# Mutating an antibody Fv against a PqqD family protein

The target is a PqqD family protein from unclassified Candidatus Tectomicrobia: MSDPDREKPRTRGEVLCREVDDGFILYDPLTEKVHSLNSSAAYVWDCLDGRLSLAEIAESMQAFPGAGGRDLLRDVLDAVEGFRREGLLLPPDGEAAQRPG

The starting Fv, with its heavy (H:) and light (L:) chains each numbered sequentially: VH: EVQLVESGAEVKKPGASVKVSCKASGYTFTSSYIHWVRQAPGQRLEWMGWIHVRFGITKYSQKFQDRVTITRDTSASTAYMELSSLRSEDTAIYYCARDRPVDDDDDDNNNLFTIDYWGQGTLVTVSS VL: QSALTQPASVSGSPGQSITISCTGTSSDIGYYNDVSWFQQHPGKAPKLMLYDVSKRPSGVSSRFSGSKSGNTASLTISGLQAEDEADYYCSSGALGLRLVFGGGTKLTVL

Modelled complex:
């Protein structure tokens, strides 16, 4: 399991994020897939710029209405795991991600 | 060509509120955080808080958290800071400041915040 | 609110080098390598001189350099010039997603 106090993931720069009527979508031109995100997952996505650790992202989410009593770190870890599963994040050191076609 | 233009000077009485605006131009407003920093006459810079512009999420300094509200209007490319229950010691210049956007080639994972551009400052005077 | 400790004033002659220190707690300055330095002339907004401890933005003279060891960061200005006379502030990103400023140092060029 990754260390949430040290790991600072970055999104792939070519993935487009767009607000739509009932949330956000990501379009990945490499896979040509569209991914639907709710507002909190889209916030996590926007924070994955390589400067913030997963724990720091979770700490910043304490300002959301309705955040009290939630395990925000778990929510962040779940979102990031989904992004990794879909190949949306850069590998360490910014190397381009490759997908066998 | 990045510019942050703040609203004009304000004179207020104790107990009132003030709302300072900060209009951004020359970059994508939603790509960064905006900080608010104040400086009383002859005194140090004092961080008040930041806003994550795209999502409106804020963090406030513990000193100001009961009195400050930072907001933005993304359609107007404008950030706002409102300070309530003003006292004479709140007399200061209030700056908005941009946090440098991280680009795709930035490898420094220890960088938390970097203010790279400042507004011209708004003098708020609180006197009876 | 906590502040980073800087000397109140420093002076030097034209052509000399000076160093300004900036010290805080582990939580305020020691955890990150996220120190910036700002120059402020009277009546003006601060100007970024260094970031990430030692990096210079475009247009800032190589006479300005920075370092950090433990909880203390340093700004060194070599080849002092009259226009370097100003107030200098350090800042650091701090645990809890805060930003902390130093108390400021008045640099006089004699």
């Amino acid at each position: 399991m990754s260390d949430p106090d040290r790991e600072k993931p970055r999104t792939r720069g070519e993935v487009l994020c767009r607000e739509v009527d009932d949330g956000f979508i990501l379009y990945d031109p490499l896979t040509e897939k569209v991914h639907s995100l709710n507002s909190s997952a889209a916030y996590v996505w926007d924070c994955l710029d390589g400067r913030l650790s997963l724990a720091e992202i979770a700490e910043s989410m304490q300002a959301f209405p309705g955040a009290g009593g939630r395990d925000l770190l778990r929510d962040v870890l779940d979102a990031v795991e989904g992004f990794r599963r879909e190949g949306l994040l850069l590998p360490p050191d910014g190397e381009a991600a490759q997908r066998p076609g | 060509e990045v510019q942050l233009v703040e609203s004009g000077a304000e004179v207020k009485k104790p107990g009132a509120s003030v709302k300072v605006s900060c209009k951004a131009s020359g970059y994508t407003f939603t790509s960064s955080y905006i900080h608010w920093v104040r400086q009383a006459p002859g005194q140090r810079l004092e961080w008040m808080g930041w806003i994550h512009v795209r999502f409106g999420i804020t963090k406030y300094s513990q000193k100001f958290q009961d009195r400050v509200t930072i907001t933005r209007d993304t359609s107007a490319s404008t950030a706002y800071m409102e300070l309530s229950s003003l006292r004479s010691e709140d007399t200061a210049i209030y700056y908005c400041a941009r946090d440098r956007p991280v680009d795709d080639d930035d490898d420094d994972n220890n960088n938390l915040f970097t203010i790279d551009y400042w507004g011209q400052g708004t003098l708020v005077t609180v006197s009876s | 609110q906590s502040a980073l400790t800087q000397p109140a004033s420093v002076s030097g002659s034209p052509g000399q080098s000076i160093t300004i220190s900036c010290t805080g707690t582990s939580s305020d300055i020691g955890y990150y390598n996220d120190v910036s330095w700002f120059q402020q002339h009277p009546g003006k907004a601060p100007k970024l001189m260094l970031y990430d401890v030692s990096k210079r933005p475009s247009g800032v003279s190589s006479r300005f350099s920075g370092s950090k060891s433990g909880n203390t960061a340093s700004l060194t200005i070599s080849g002092l010039q009259a226009e370097d006379e100003a107030d200098y502030y350090c800042s650091s990103g701090a645990l809890g997603l805060r930003l902390v400023f130093g108390g400021g140092t008045k640099l006089t060029v004699l």

All structures and binding changes here are computed from predicted interfaces, not measured.

## Round 1

What does H:Leu112Gln, in CDR-H3, do to the starting design?

Result: It is predicted to be deleterious. Glutamine keeps leucine's backbone hydrogen bond to target Arg51, and adds packing against target Leu52 and a hydrogen bond to Glu56. These added contacts do not explain the loss. The start remains the working design.

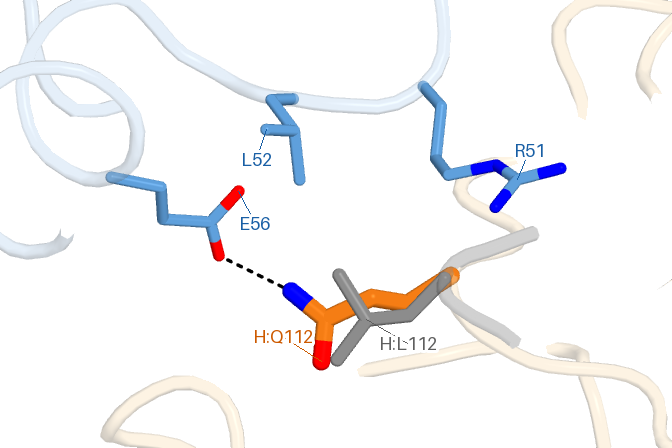
H:Leu112Gln beside target Arg51, Leu52 and Glu56, with the old side chain gray, the new one orange and target residues blue. Dashes in these pictures mark polar contacts in a single prediction; the text counts only contacts that most of the models share.

## Round 2

How does H:Phe55Asn + H:Asp105Tyr + H:Leu112Tyr fare?

Result: This variant is far less likely to bind, by the model, and is dropped. In the working design, H:Phe55 of CDR-H2 lies against target Phe24, on a strand, and the helical Ala42, Tyr43 and Asp46. In CDR-H3, H:Asp105 grazes target Arg10 and the H:Leu112 backbone bonds to Arg51. The variant cannot be placed reliably. Lost aromatic packing is a plausible cause, but no mutation is isolated.

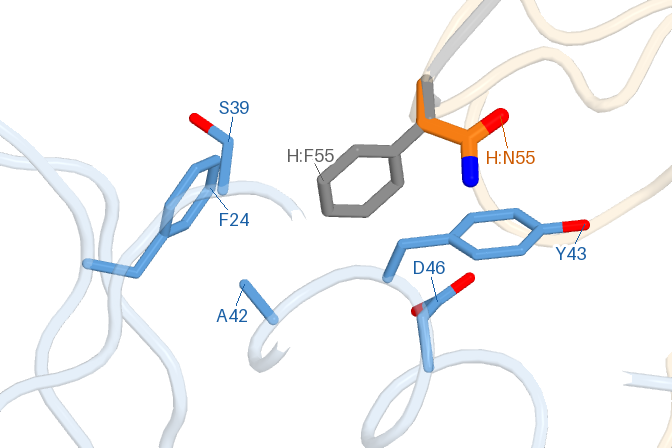
H:Phe55Asn laid onto the earlier pose, near target Phe24, Ala42, Tyr43 and Asp46.

## Round 3

What follows from H:Phe55Val + H:Ile57Leu + H:Asp104Glu?

Result: The combination is predicted to be very harmful and is discarded. Beforehand, H:Ile57 of CDR-H2 rests on target Tyr43, Ala63 and Phe64, while H:Asp104 of CDR-H3 only brushes Arg10 and Gly13. Afterwards, no dependable pose emerges. H:55 and H:57 both stay hydrophobic, which suggests that size and shape also matter here.

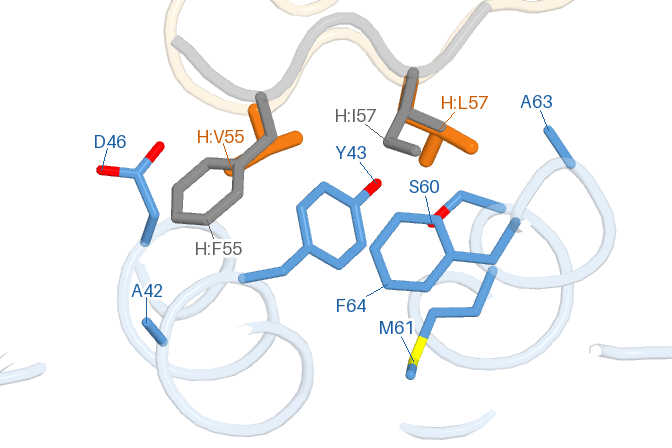
H:Phe55Val + H:Ile57Leu laid onto the earlier pose, near target Ala42, Tyr43, Asp46, Ala63 and Phe64.

## Round 4

What is the effect of H:Ile57Val + H:Asn111Trp + H:Leu112Gln?

Result: The variant is a better predicted binder and becomes the working design. H:Val57 keeps target Tyr43 and Phe64 as partners and trades Ala63 for Ser60. In CDR-H3, H:Trp111 packs against target Arg51, which asparagine hardly reached, and H:Tyr33 now meets that arginine too. H:Gln112 makes the same contacts as in round 1. Since it was unfavorable alone, the gain presumably comes from the other mutations or from the combination.

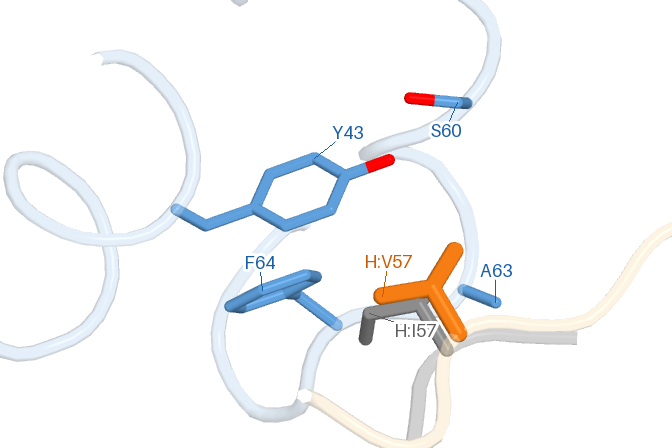
H:Ile57Val beside target Tyr43, Ser60, Ala63 and Phe64.

## Round 5

How does H:His52Met + H:Asp99Glu + L:Leu97Lys compare with the working design?

Result: It is expected to be a much weaker binder and is set aside. H:His52 in CDR-H2 ordinarily contacts target Tyr43 and hydrogen-bonds to Asp46, H:Asp99 in CDR-H3 forms a salt bridge with Arg51, and L:Leu97 in CDR-L3 lies along Glu56, Glu59 and Ser60. Methionine cannot replace histidine's hydrogen bond, glutamate lengthens the acidic side chain, and lysine puts charge at a packing position. With no trustworthy pose, any of these could be responsible.

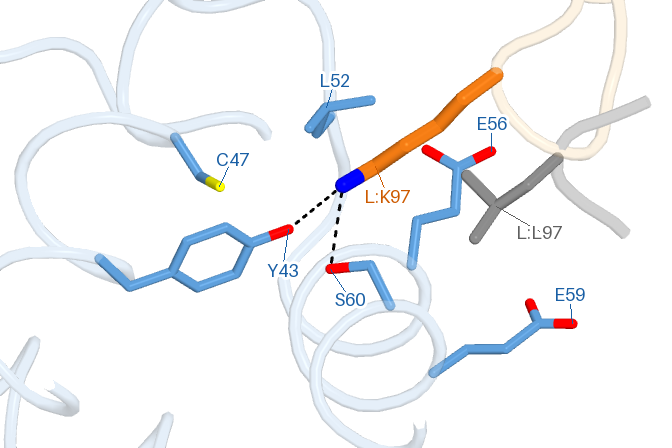
L:Leu97Lys near target Leu52, Glu56, Glu59 and Ser60.

## Round 6

What happens with H:Tyr33Arg + H:Asn109Ile + L:Tyr32Asp?

Result: The set is predicted to be strongly deleterious and is not kept. Before mutation, H:Tyr33 in CDR-H1 leans on target Arg51, the H:Asn109 backbone in CDR-H3 bonds to Lys8, and L:Tyr32 in CDR-L1 hydrogen-bonds to Glu56. The variant's placement is uncertain. Each tyrosine's replacement carries the same charge as its target partner, so repulsion may contribute.

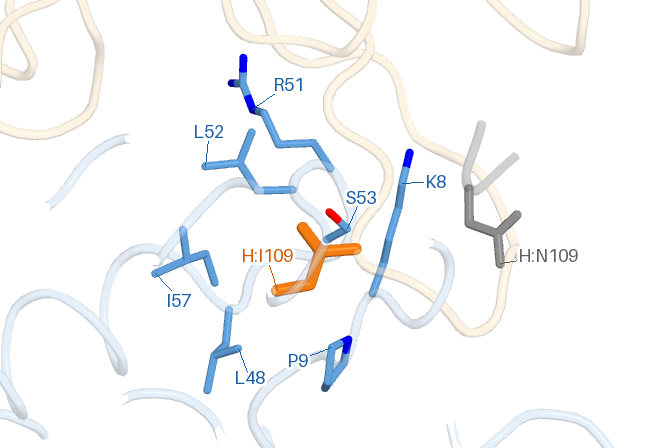
H:Asn109Ile laid onto the earlier pose, near target Lys8, Pro9, Arg51 and Leu52.

## Round 7

What comes of L:Tyr32His + L:Gly96Asn + L:Leu97Ile?

Result: This is a far poorer predicted binder, so the working design stands. All these positions face the target's acidic helix: L:Tyr32 bonds to Glu56, L:Gly96 skims Glu59, and L:Leu97 covers both glutamates and Ser60. The model finds no reliable arrangement for the variant. Histidine's shorter reach, the loss of glycine's flexibility or isoleucine's different branching might each disturb the fit.

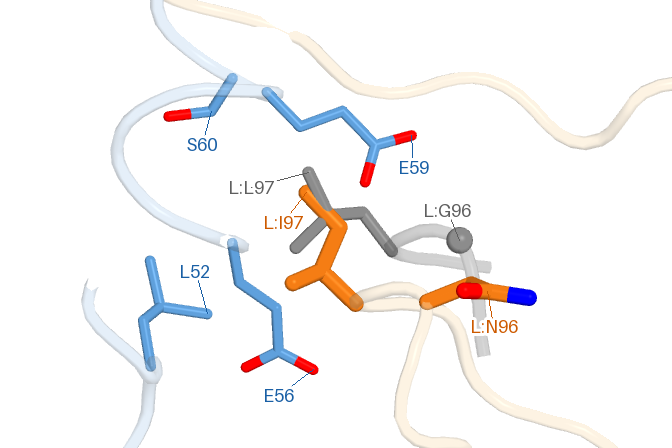
L:Gly96Asn + L:Leu97Ile beside target Leu52, Glu56, Glu59 and Ser60.

## Round 8

What does H:Phe55Val do by itself?

Result: It is predicted to be very harmful and is rejected. Phenylalanine spans target Phe24, Ala42, Tyr43 and Asp46, whereas valine yields no convincing pose, probably because it is too short to cover that patch. This mutation could have been enough to cause the loss in round 3.

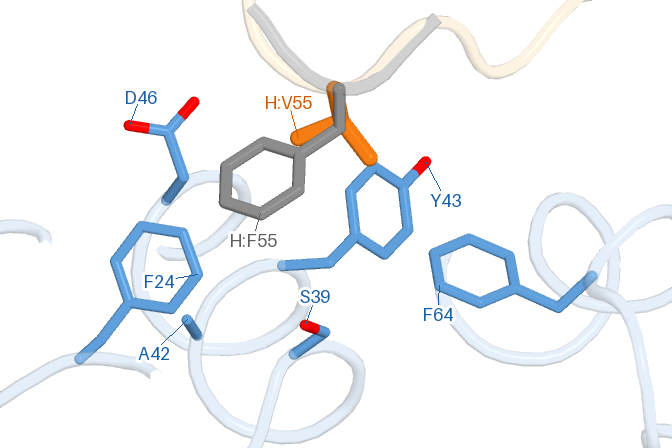
H:Phe55Val laid onto the earlier pose, near target Phe24, Ala42, Tyr43 and Asp46.

## Round 9

How does H:Arg54Asp, in CDR-H2, fare?

Result: By the model, the variant is much less likely to bind, and arginine stays. H:Arg54 both packs against target Asp46 and forms a salt bridge with it. With aspartate the pose is unresolved, plausibly because attraction turns into repulsion.

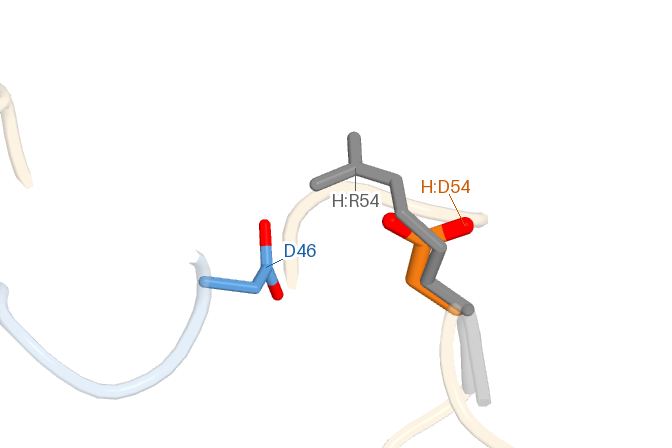
H:Arg54Asp laid onto the earlier pose, beside target Asp46.

## Round 10

And what about H:Arg54Glu?

Result: A much weaker binder is again expected, leaving the working design unchanged. Glutamate is longer than aspartate, yet it cannot replace the salt bridge to target Asp46, and no secure pose appears. The shared outcome points to charge as the likely problem.

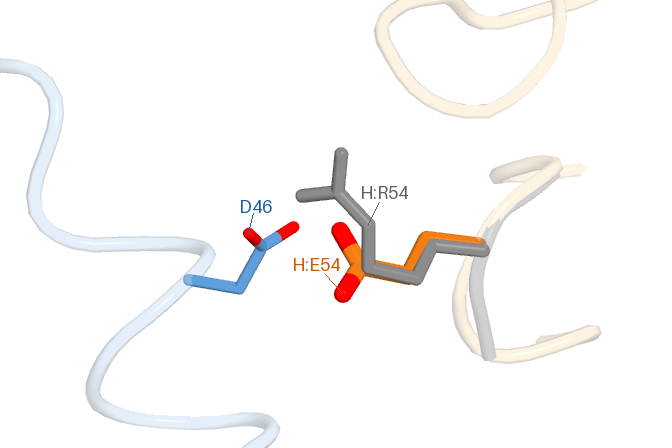
H:Arg54Glu laid onto the earlier pose, beside target Asp46.

## Round 11

What is the effect of H:Trp111Arg, in CDR-H3?

Result: It is predicted to be beneficial and enters the working design. Tryptophan's packing against target Arg51 gives way to a positive charge close to that same arginine. Like charges normally repel, so the contacts do not account for the gain. The aromatic ring does appear dispensable.

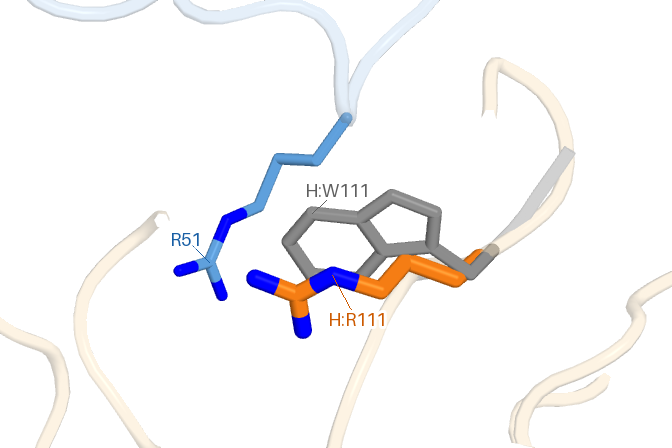
H:Trp111Arg beside target Arg51.

## Round 12

What does L:Tyr32Arg, in CDR-L1, do?

Result: The mutation is predicted to be strongly deleterious, and tyrosine is retained. Tyrosine hydrogen-bonds to target Glu56. Arginine could in principle pair with that acid, but it is modelled against the positively charged target Lys8. The lost bond and the repulsion may both count against it.

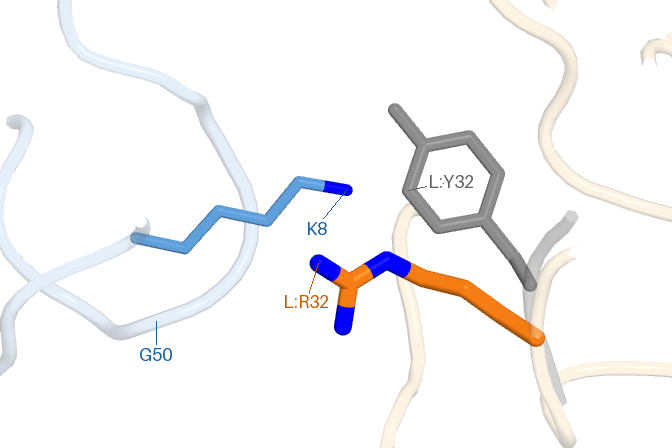
L:Tyr32Arg near target Lys8 and Gly50, with the old binder laid onto the new pose.

## Round 13

What follows from H:Asp103Gln + L:Gly93Ser + L:Leu95Arg?

Result: Together they are predicted to be helpful, and all are carried forward. H:Asp103 in CDR-H3 makes only glancing contact with target Arg10, and glutamine has no lasting partner. Neither CDR-L3 position steadily touches the target before or after. Elsewhere, H:Gln112 gains a hydrogen bond to the backbone of target Arg51. An indirect effect on loop shape or overall charge is possible, but no single mutation can take the credit.

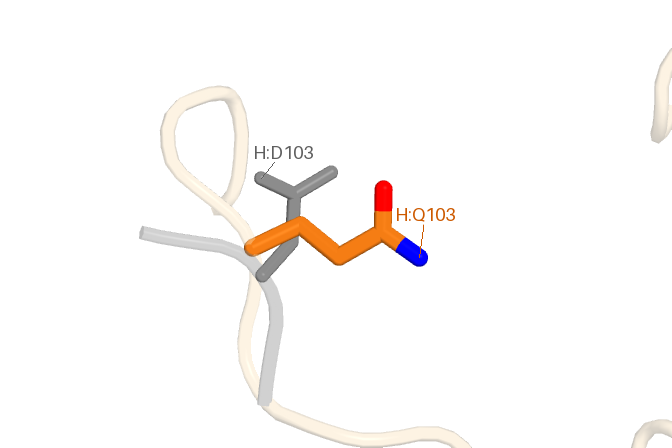
H:Asp103Gln, with no target residue close enough to be drawn.

## Round 14

How does H:Asp106Gly, in CDR-H3, fare?

Result: It is predicted to be about neutral, and the working design keeps aspartate. That residue only grazes target Arg10, and glycine makes no persistent contact, so there seems to be little to lose.

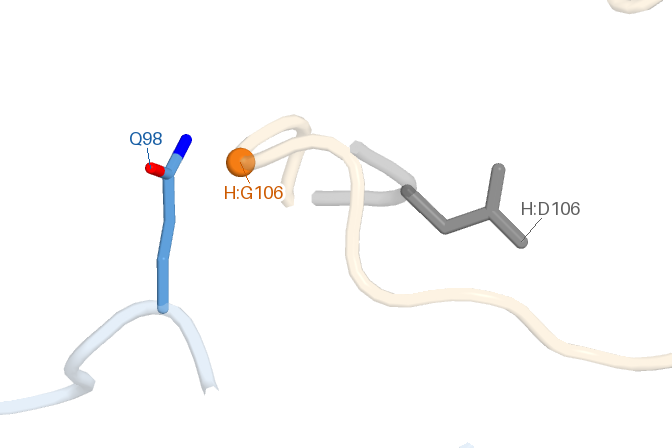
H:Asp106Gly near target Gln98, with the old binder laid onto the new pose.

## Round 15

What happens with L:Leu97Tyr, in CDR-L3?

Result: The variant is a much poorer predicted binder and is dropped. Leucine lies against target Glu56, Glu59 and Ser60, whereas tyrosine meets Leu52 and the pose shifts. H:Phe113 gains packing with target Arg51, and the L:Gly96 backbone bonds to Glu56. However, H:Gln112 loses its hydrogen bonds to target Arg51 and its contact with Leu52. The bulkier ring seems to displace the glutamine from that loop.

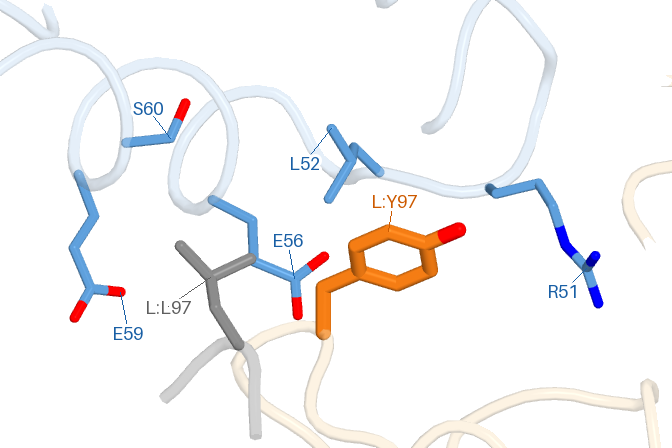
L:Leu97Tyr near target Arg51, Leu52, Glu56, Glu59 and Ser60.

## Round 16

What does H:Phe55Ser do?

Result: It is predicted to be very harmful, so phenylalanine stays. Without the ring against target Phe24, Ala42, Tyr43 and Asp46, the model cannot settle on a pose. Polar serine and hydrophobic valine fare similarly, suggesting that what both lack is a broad packing surface.

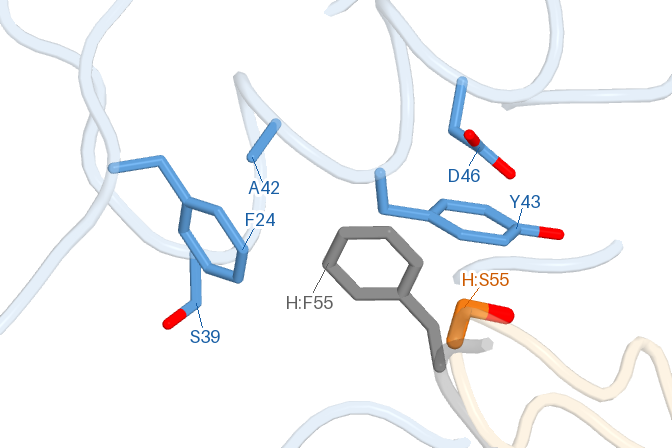
H:Phe55Ser laid onto the earlier pose, near target Phe24, Ala42, Tyr43 and Asp46.

## The final design

The best design overall comes from round 13 and carries H:Ile57Val + H:Asp103Gln + H:Asn111Arg + H:Leu112Gln + L:Gly93Ser + L:Leu95Arg. It is a far better predicted binder than the start, with a confidently modelled interface.

Its sequence: VH: EVQLVESGAEVKKPGASVKVSCKASGYTFTSSYIHWVRQAPGQRLEWMGWIHVRFGVTKYSQKFQDRVTITRDTSASTAYMELSSLRSEDTAIYYCARDRPVQDDDDDNNRQFTIDYWGQGTLVTVSS VL: QSALTQPASVSGSPGQSITISCTGTSSDIGYYNDVSWFQQHPGKAPKLMLYDVSKRPSGVSSRFSGSKSGNTASLTISGLQAEDEADYYCSSSARGLRLVFGGGTKLTVL

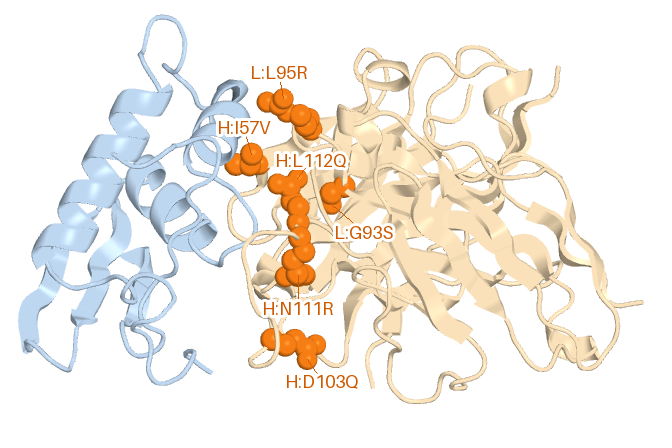
The final complex, with the target pale blue, the binder pale orange and side chains that differ from the start as orange spheres.

## What this target wants from a binder

Around target Tyr43 and Asp46, the predictions favor a large aromatic side chain at H:55 and a positive one at H:54. H:His52 adds a hydrogen bond and H:Val57 adds hydrophobic packing, though neither position is tested alone.

Along the target's acidic helix, they favor tyrosine at L:32 to bond with Glu56 and leucine at L:97 for packing, alongside an untested salt bridge from H:Lys59 to Glu59. Target Arg51 is held by the aromatic H:Tyr33, the acidic H:Asp99, the H:Arg100 backbone and the polar H:Gln112, which is accepted only in combination. Arginine is preferred to tryptophan at H:111, for reasons the contacts do not reveal.

The predictions argue against small residues at H:55, acids at H:54, arginine at L:32 and a bulky tyrosine at L:97. Loosely engaged positions such as H:103 and H:106 appear safer to vary.